The target was sirohydrochlorin cobaltochelatase from Candidatus Heimdallarchaeota archaeon.

Target sequence: MNPTVDKNEIKIVLAMHGSPPIDFPGDEMAFFYGIHLQVEHDPYCIDAETKKRADDIEHKMKNWPRTAENDPYYTSGIEIGKNIEKVTGVKTFVGFNEFCNPTIQDALLDALKLNPKKIYVTTTMVTPGGGHQEKDIPEAIDEIAQKYPDVEITYVWPYEIADVAKFIGNHIMKNIT

Starting minibinder sequence: MKIKLTDEELSVLGGAYEVFAEDNGIDPDDPDFSDIDDDEIIDIVEKGEEKYGLEKLADDEEFIKKAVKFFKNYFK

In silico complex, binder last:
Amino acid sequence: MNPTVDKNEIKIVLAMHGSPPIDFPGDEMAFFYGIHLQVEHDPYCIDAETKKRADDIEHKMKNWPRTAENDPYYTSGIEIGKNIEKVTGVKTFVGFNEFCNPTIQDALLDALKLNPKKIYVTTTMVTPGGGHQEKDIPEAIDEIAQKYPDVEITYVWPYEIADVAKFIGNHIMKNIT
Amino acid sequence: MKIKLTDEELSVLGGAYEVFAEDNGIDPDDPDFSDIDDDEIIDIVEKGEEKYGLEKLADDEEFIKKAVKFFKNYFK
């Protein structure tokens, strides 16, 4: 951290993809995936009744209680966010792209409530090439930045490959028996 | 693409897609069916029905025609 930067003026958002809870009803989960596919091919093919059912399922899923048992991705993401805050000393929020609340946009808005000058956004997706890190996160940032032009929102991604390799390698070497 | 699907048919396609994406390491938010063949479509329909506890439409010849058409006509 640059010692001239006031940590109270910056905030961090960890953007996670999200995951469905393991105990979500299987038929509703499959329907949710099917709607996603159909909207990707022809968004005008969905009638109002089908759209309402899809919206109800999405609402149900996003409000579905998350535990370490049914959604370890969620609970690990929250824990990673808390640990980023510990190591940086900067208030950190976690948001999810799909399947659960809070959304990435919600996390950005929560950070903005603290009147920062800068928000830094990153993700645990270390490799390039995926839609989440390449498209979804930048789109969420752009959506909020348009509404808050006085706050600088910076996407700190991708990682330096050597740094990622060092982290992974150190983990492996600690576990050699 | 103008394939009329019941809610049940849509669920079965959704389950099949999820199995296909998982088996091939495909991002479920960015589907890619460019190399799927007919036998694979039947297989993922069967697997999805079992995984999600869905109606057994894999034996329905008319449904399988819809599934093949859906997956092969709408690449990317």
């Amino acid at each position: 951290m640059n010692p001239t930067v006031d940590k109270n003026e910056i905030k961090i958002v960890l953007a996670m993809h999200g995951s469905p809870p393991i105990d979500f009803p299987g038929d509703e989960m499959a329907f949710f995936y099917g709607i996603h596919l159909q909207v990707e091919h022809d968004p005008y093919c969905i009638d109002a009744e089908t759209k309402k059912r899809a919206d109800d399922i999405e609402h149900k899923m996003k409000n579905w209680p998350r535990t370490a048992e049914n959604d370890p991705y969620y609970t690990s993401g929250i824990e990673i966010g808390k640990n980023i805050e510990k190591v940086t000393g900067v208030k950190t929020f976690v948001g999810f792209n799909e399947f659960c609340n809070p959304t990435i946009q919600d996390a950005l808005l929560d950070a903005l409530k603290l009147n920062p000058k800068k928000i830094y956004v990153t993700t645990t997706m270390v490799t390039p090439g995926g839609g989440h890190q390449e498209k979804d996160i930048p789109e969420a940032i752009d959506e909020i930045a348009q509404k808050y032009p006085d706050v600088e929102i910076t996407y700190v991604w991708p990682y330096e490959i050597a740094d990622v390799a060092k982290f992974i390698g150190n983990h492996i070497m600690k576990n050699i028996t | 693409m103008k394939i009329k699907l019941t809610d049940e048919e849509l669920s079965v396609l959704g389950g099949a897609y999820e199995v296909f994406a998982e088996d091939n390491g495909i991002d479920p938010d960015d589907p890619d069916f460019s190399d799927i063949d007919d036998d694979e479509i039947i297989d993922i329909v069967e697997k999805g029905e079992e995984k999600y506890g869905l109606e057994k439409l894999a034996d329905d010849e008319e449904f399988i025609k819809k599934a093949v058409k859906f997956f092969k006509n709408y690449f990317k």

All structures and changes in binding were predicted by computer, and none was measured at the bench.

## Candidate 1: D29T+P31R

In a binder loop, Asp29 hydrogen-bonded to target His17 near the like-charged Glu98 and Asp136, while Pro31 rested on target Leu37. With D29T+P31R, predicted affinity held steady, and the starting design remained the parent. Thr29 met target His36, Glu98 and Phe99, and Arg31 reached target Glu40. Relief of charge repulsion may have been offset by the lost contacts.

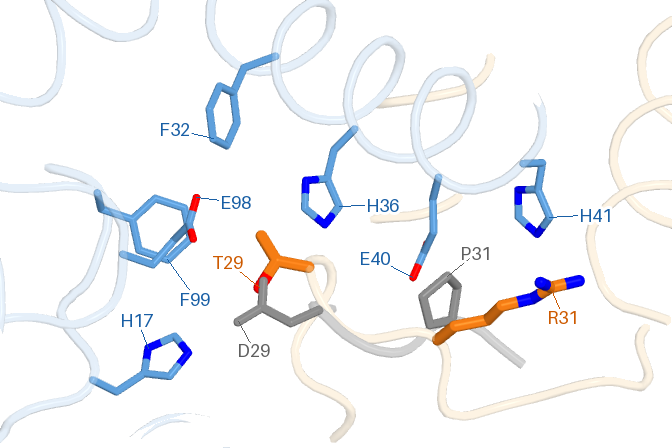
D29T+P31R, with old side chains in gray, new ones in orange, and target residues including His17, Glu40 and Glu98 in blue. In every panel, a dashed line is a polar contact in that particular model; some don't hold up in repeat predictions, and the text doesn't count them.

## Candidate 2: S11A+F70M

Ser11, on the binder's first helix, touched target Ala30 and Phe31, and Phe70, on its third, touched target Leu37. The binder with S11A+F70M was predicted to match the parent and was set aside. Ala11 kept only Phe31, while Met70 lay against target Gln38 and His41. The binder's N-terminus gained backbone hydrogen bonds as its Tyr52 lost packing, possibly an even trade.

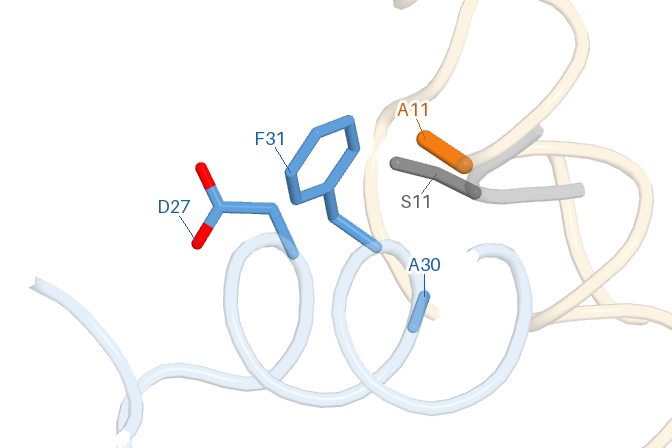
S11A beside target Asp27, Ala30 and Phe31.

## Candidate 3: L5N

Binder loop residue Leu5 only grazed target Gln38. L5N left the modelled complex about as stable as before and was not kept. Both Asn5 and the backbone of binder Ile3 hydrogen-bonded to Gln38. Such bonds replace bonds to water, which may explain the lack of gain.

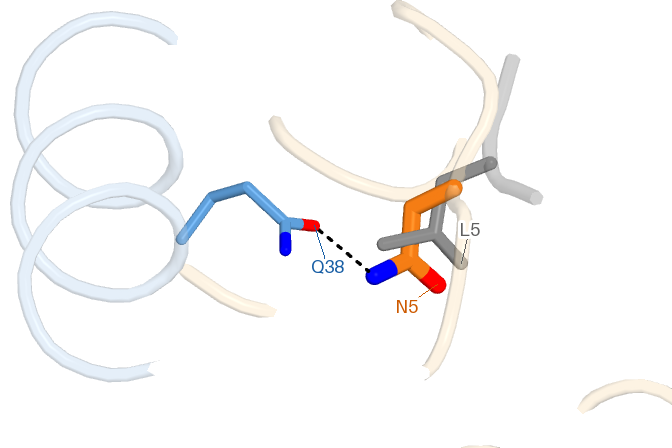
L5N beside target Gln38.

## Candidate 4: P28A+D29E

Binder Pro28 brushed target His36, and neighbouring Asp29 held the hydrogen bond to target His17. After P28A+D29E, expected affinity stayed level and the parent stood. Neither new residue kept a lasting contact, suggesting that this stretch of loop contributed little net binding.

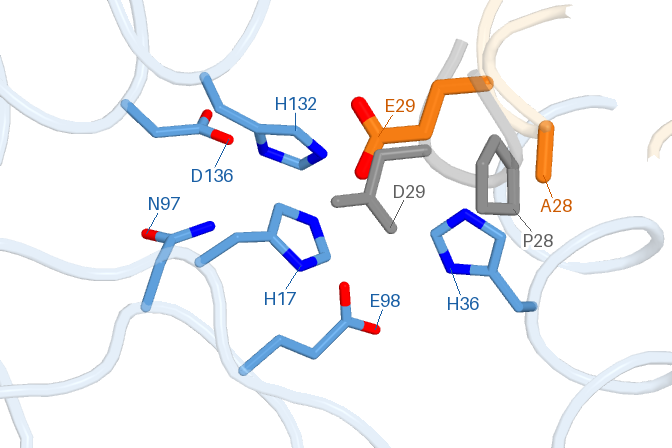
P28A+D29E with target His17, His36, Glu98 and Asp136.

## Candidate 5: Y17W+D29E

Tyr17, on the binder's first helix, leaned on target Leu37, and Asp29 bonded to target His17. The binder with Y17W+D29E equalled the parent in predicted binding and was dropped. Trp17 still touched Leu37, while Glu29 met target His36 and Phe99 but remained near Glu98. The larger ring found no additional partner, a possible reason for the tie.

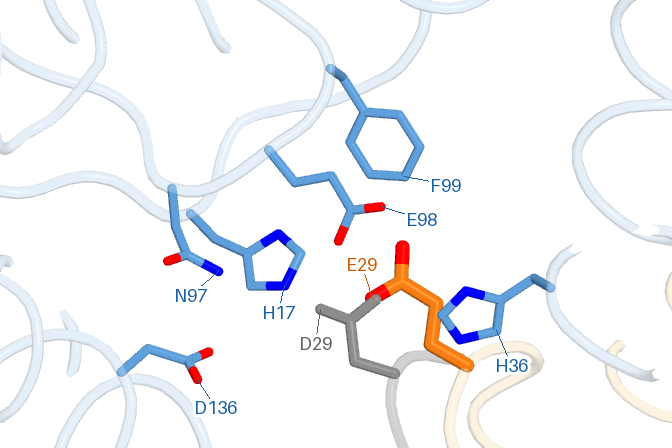
D29E with target His17, His36, Glu98 and Phe99.

## Candidate 6: S11A+Y17N

Binder Ser11 sat against target Ala30 and Phe31, and binder Tyr17 against target Leu37. S11A+Y17N was predicted to stabilize the complex, and this candidate became the parent. Ala11 and Asn17 kept the same partners, so the contacts did not explain the gain. Alanine favors helices and plausibly suited that nonpolar patch, but it had brought no gain alongside F70M, and neither swap was tested alone.

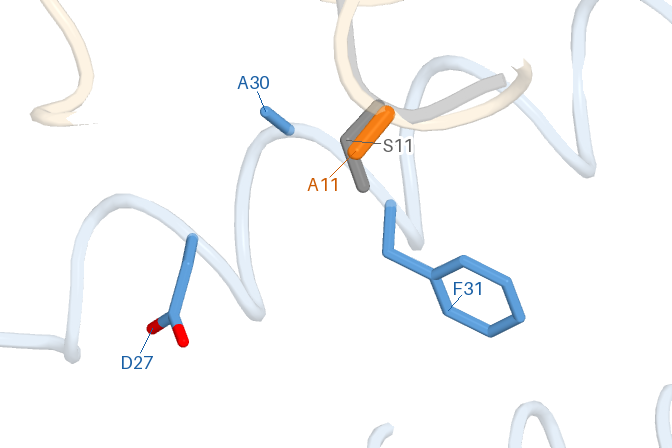
S11A with target Asp27, Ala30 and Phe31.

## Candidate 7: F70L

The ring of binder Phe70 rested on target Leu37. With F70L, computed affinity hardly moved, and phenylalanine stayed. Leu70 had no lasting contact, but binder Glu18 and Asp29 gained hydrogen bonds while Ala11 and Tyr52 lost contacts. These scattered changes may have cancelled out.

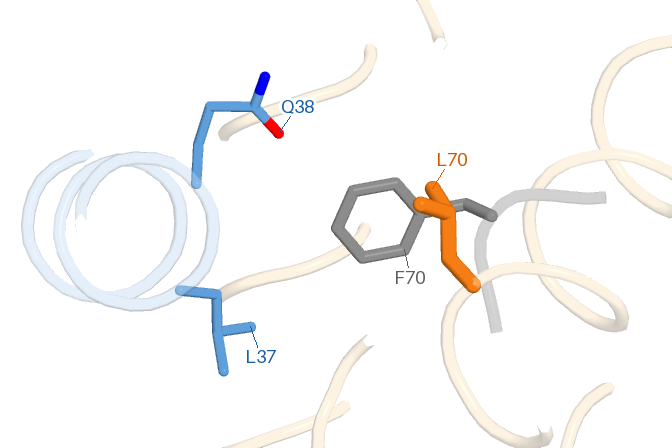
F70L beside target Leu37 and Gln38.

## Candidate 8: L5N+Y52I

Binder Leu5 skimmed target Gln38. Tyr52, on the binder's second helix, covered target Gly26, Met29, Ala30 and Tyr33 and shared a backbone hydrogen bond with Asp27. The binder with L5N+Y52I was predicted to outbind the parent and replaced it.

Asn5 and the binder's Ile3 backbone again bonded to Gln38. Ile52 touched only Asp27, while binder Pro28 and Asp29 gained packing on target Tyr33 and Phe99, respectively. The smaller side chain may have let the binder settle differently. L5N alone had been neutral on an earlier parent, which pointed toward Y52I or the combination.

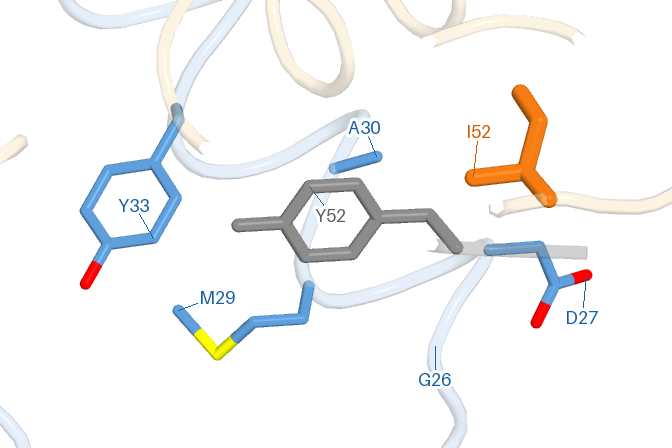
Y52I with target Gly26, Asp27, Met29, Ala30 and Tyr33.

## Candidate 9: E18L

Glu18, on the binder's first helix, lay against target Tyr33. E18L destabilized the modelled complex and was discarded. Leu18 touched more of the target, adding Met29 and Ala30, but binder Pro31 lost target Leu37 and binder Asp29 lost target Phe99. The branched, nonpolar side chain may have gained its packing at the expense of the fit elsewhere.

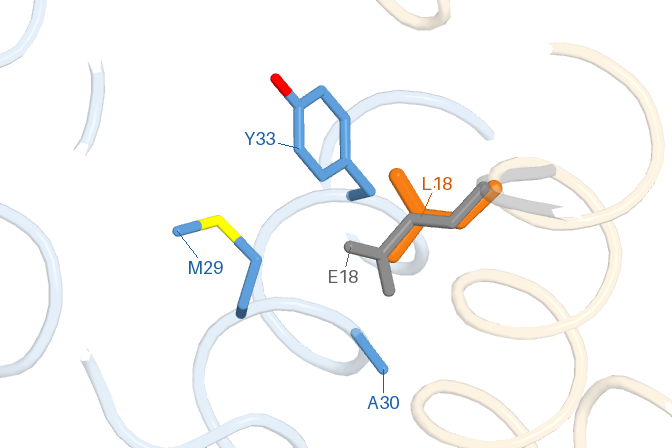
E18L with target Met29, Ala30 and Tyr33.

## Candidate 10: F70M+N73H

In this parent, binder Phe70 contacted target Leu37, Gln38 and His41, and binder Asn73 just reached His41. F70M+N73H left predicted affinity steady and was not carried forward. Met70 only grazed Gln38, and His73 found no steady partner. New packing by binder Tyr74 on His41 and binder Phe75 on Leu37 may have compensated.

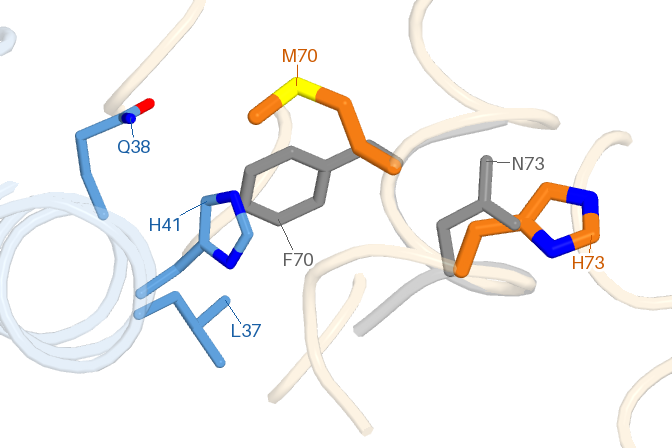
F70M+N73H beside target Leu37, Gln38 and His41.

## Candidate 11: D29M

Binder Asp29 now hydrogen-bonded to target His17 and His36 and touched Phe99, still close to Glu98. The binder with D29M was expected to bind about as well as the parent, which stayed. Met29 spread over target Phe32, Tyr33, His36 and Phe99, with a backbone bond to His36. Aromatic packing and charge removal apparently only balanced the lost side-chain bonds.

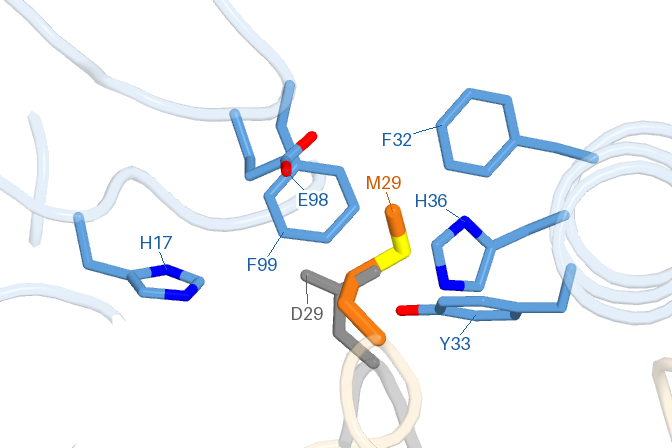
D29M with target Phe32, Tyr33, His36 and Phe99.

## Candidate 12: G14L+Y74M

Gly14, on the binder's first helix, lightly touched target Ala30, Tyr33, Gly34 and Leu37, while binder Tyr74 rested on target Leu37 and Glu40. G14L+Y74M was predicted to destabilize the complex severely and was rejected. The binder could not be placed reliably, so new contacts were unknown. Leucine probably lacked room where glycine let the helices approach, though losing the Tyr74 ring may also have mattered.

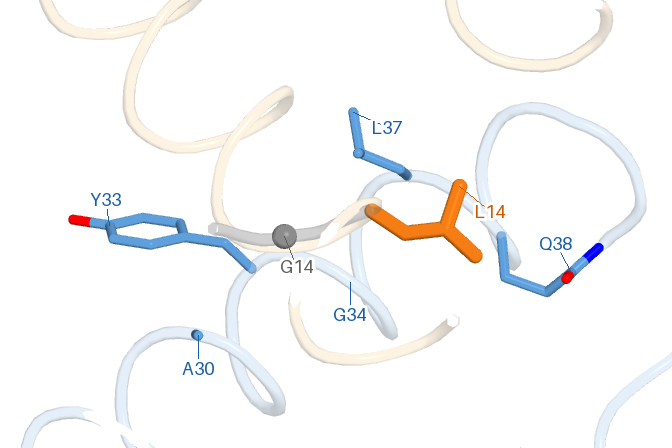
G14L laid onto the parent's pose, with target Ala30, Tyr33, Gly34 and Leu37.

## Candidate 13: K2H+L13P

Binder Lys2 touched target Asp42, and Leu13, within the binder's first helix, brushed target Leu37. With K2H+L13P, predicted affinity fell sharply, and the parent was retained. No trustworthy bound arrangement emerged. Proline cannot donate a backbone hydrogen bond and may have disrupted the helix, although a cost from removing lysine beside an acid could not be excluded.

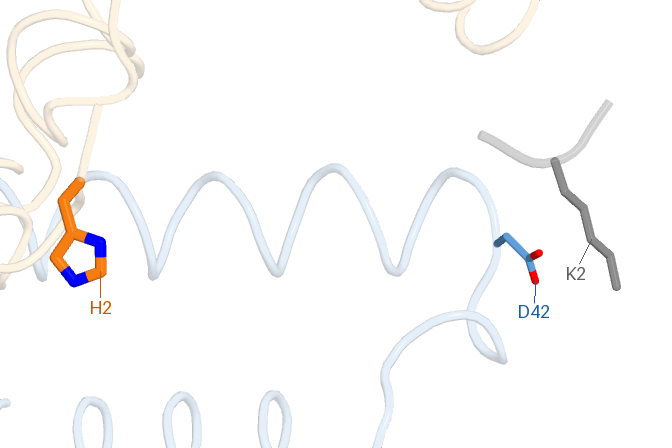
K2H laid onto the parent's pose, beside target Asp42.

## Candidate 14: F75P

Phe75, in the binder's C-terminal tail, had no persistent target contact. The binder with F75P outbound the parent in the prediction and became the new parent. Pro75 nestled against target Glu40 and His41, and binder Phe70 gained a backbone hydrogen bond to His41. Here, beyond the helix, proline's rigidity may have held the tail against the target.

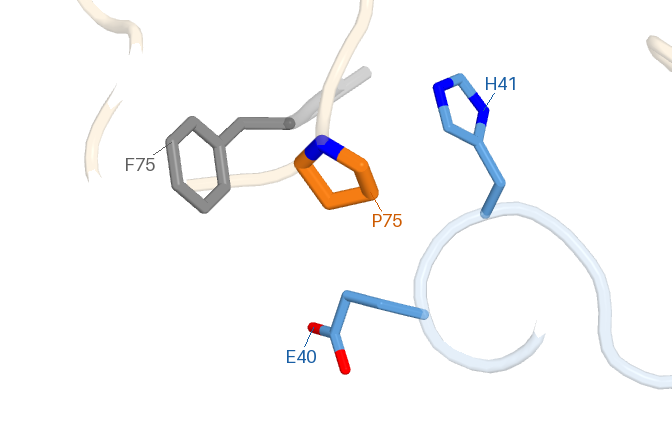
F75P beside target Glu40 and His41.

## Candidate 15: E18L+I52Y

Binder Glu18 touched target Tyr33, and binder Ile52 touched target Asp27. E18L+I52Y greatly destabilized the computed complex and was discarded. The binder's placement was too uncertain to assign contacts. E18L had already been unfavorable alone, and I52Y undid part of an earlier gain. Leucine and tyrosine at these positions had each covered target Met29, Ala30 and Tyr33, so they may have competed for space.

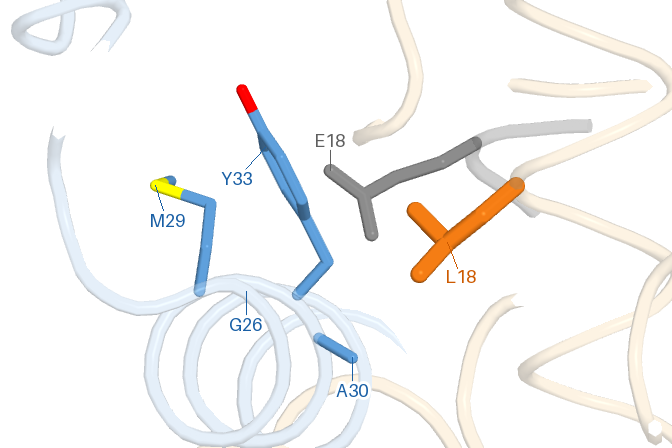
E18L laid onto the parent's pose, with target Gly26, Met29, Ala30 and Tyr33.

## Final design

Candidate 14 was the best overall, carrying L5N+S11A+Y17N+Y52I+F75P. It was predicted to bind far better than the starting design, with a confidently modelled interface.

Final sequence: MKIKNTDEELAVLGGANEVFAEDNGIDPDDPDFSDIDDDEIIDIVEKGEEKIGLEKLADDEEFIKKAVKFFKNYPK

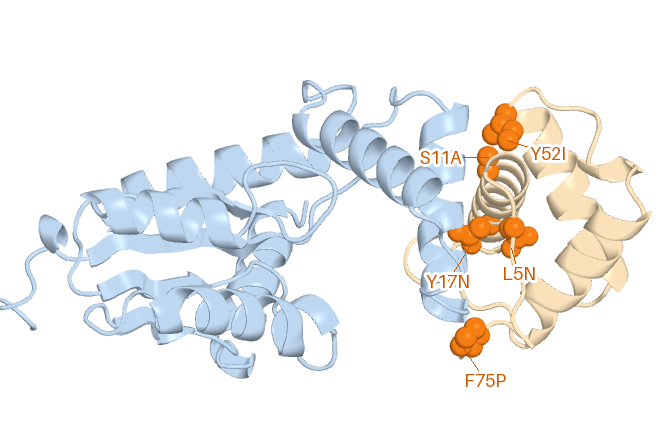
The final complex, with the target in pale blue, the binder in pale orange, and side chains that differ from the start as orange spheres.

## What the predictions favored

The predictions favored a binder lying along the target helix that bears Phe31, Tyr33, Leu37, Gln38 and His41. Binder Asp7, Leu10 and Ala11 gathered around Phe31, with Asp7 also forming a salt bridge to target Arg53. This suggested an acid at position 7 and nonpolar side chains at 10 and 11, although 7 and 10 were never varied. Binder Asn5 and the Ile3 backbone supplied hydrogen bonds to Gln38. Binder Asn17 and the rings of Phe33, Phe70 and Tyr74 surrounded Leu37, and a rigid proline at binder position 75 met target Glu40 and His41.

On the binder, asparagine at 17 and isoleucine at 52 were favored over tyrosine, each as part of a pair of swaps, and glutamate was favored at 18. Position 29 accepted varied chemistry and position 70 other hydrophobic side chains, without predicted gain. The predictions argued against leucine at 18, especially with tyrosine at 52, and, on the evidence of paired swaps only, against bulk at Gly14 or proline inside the first helix.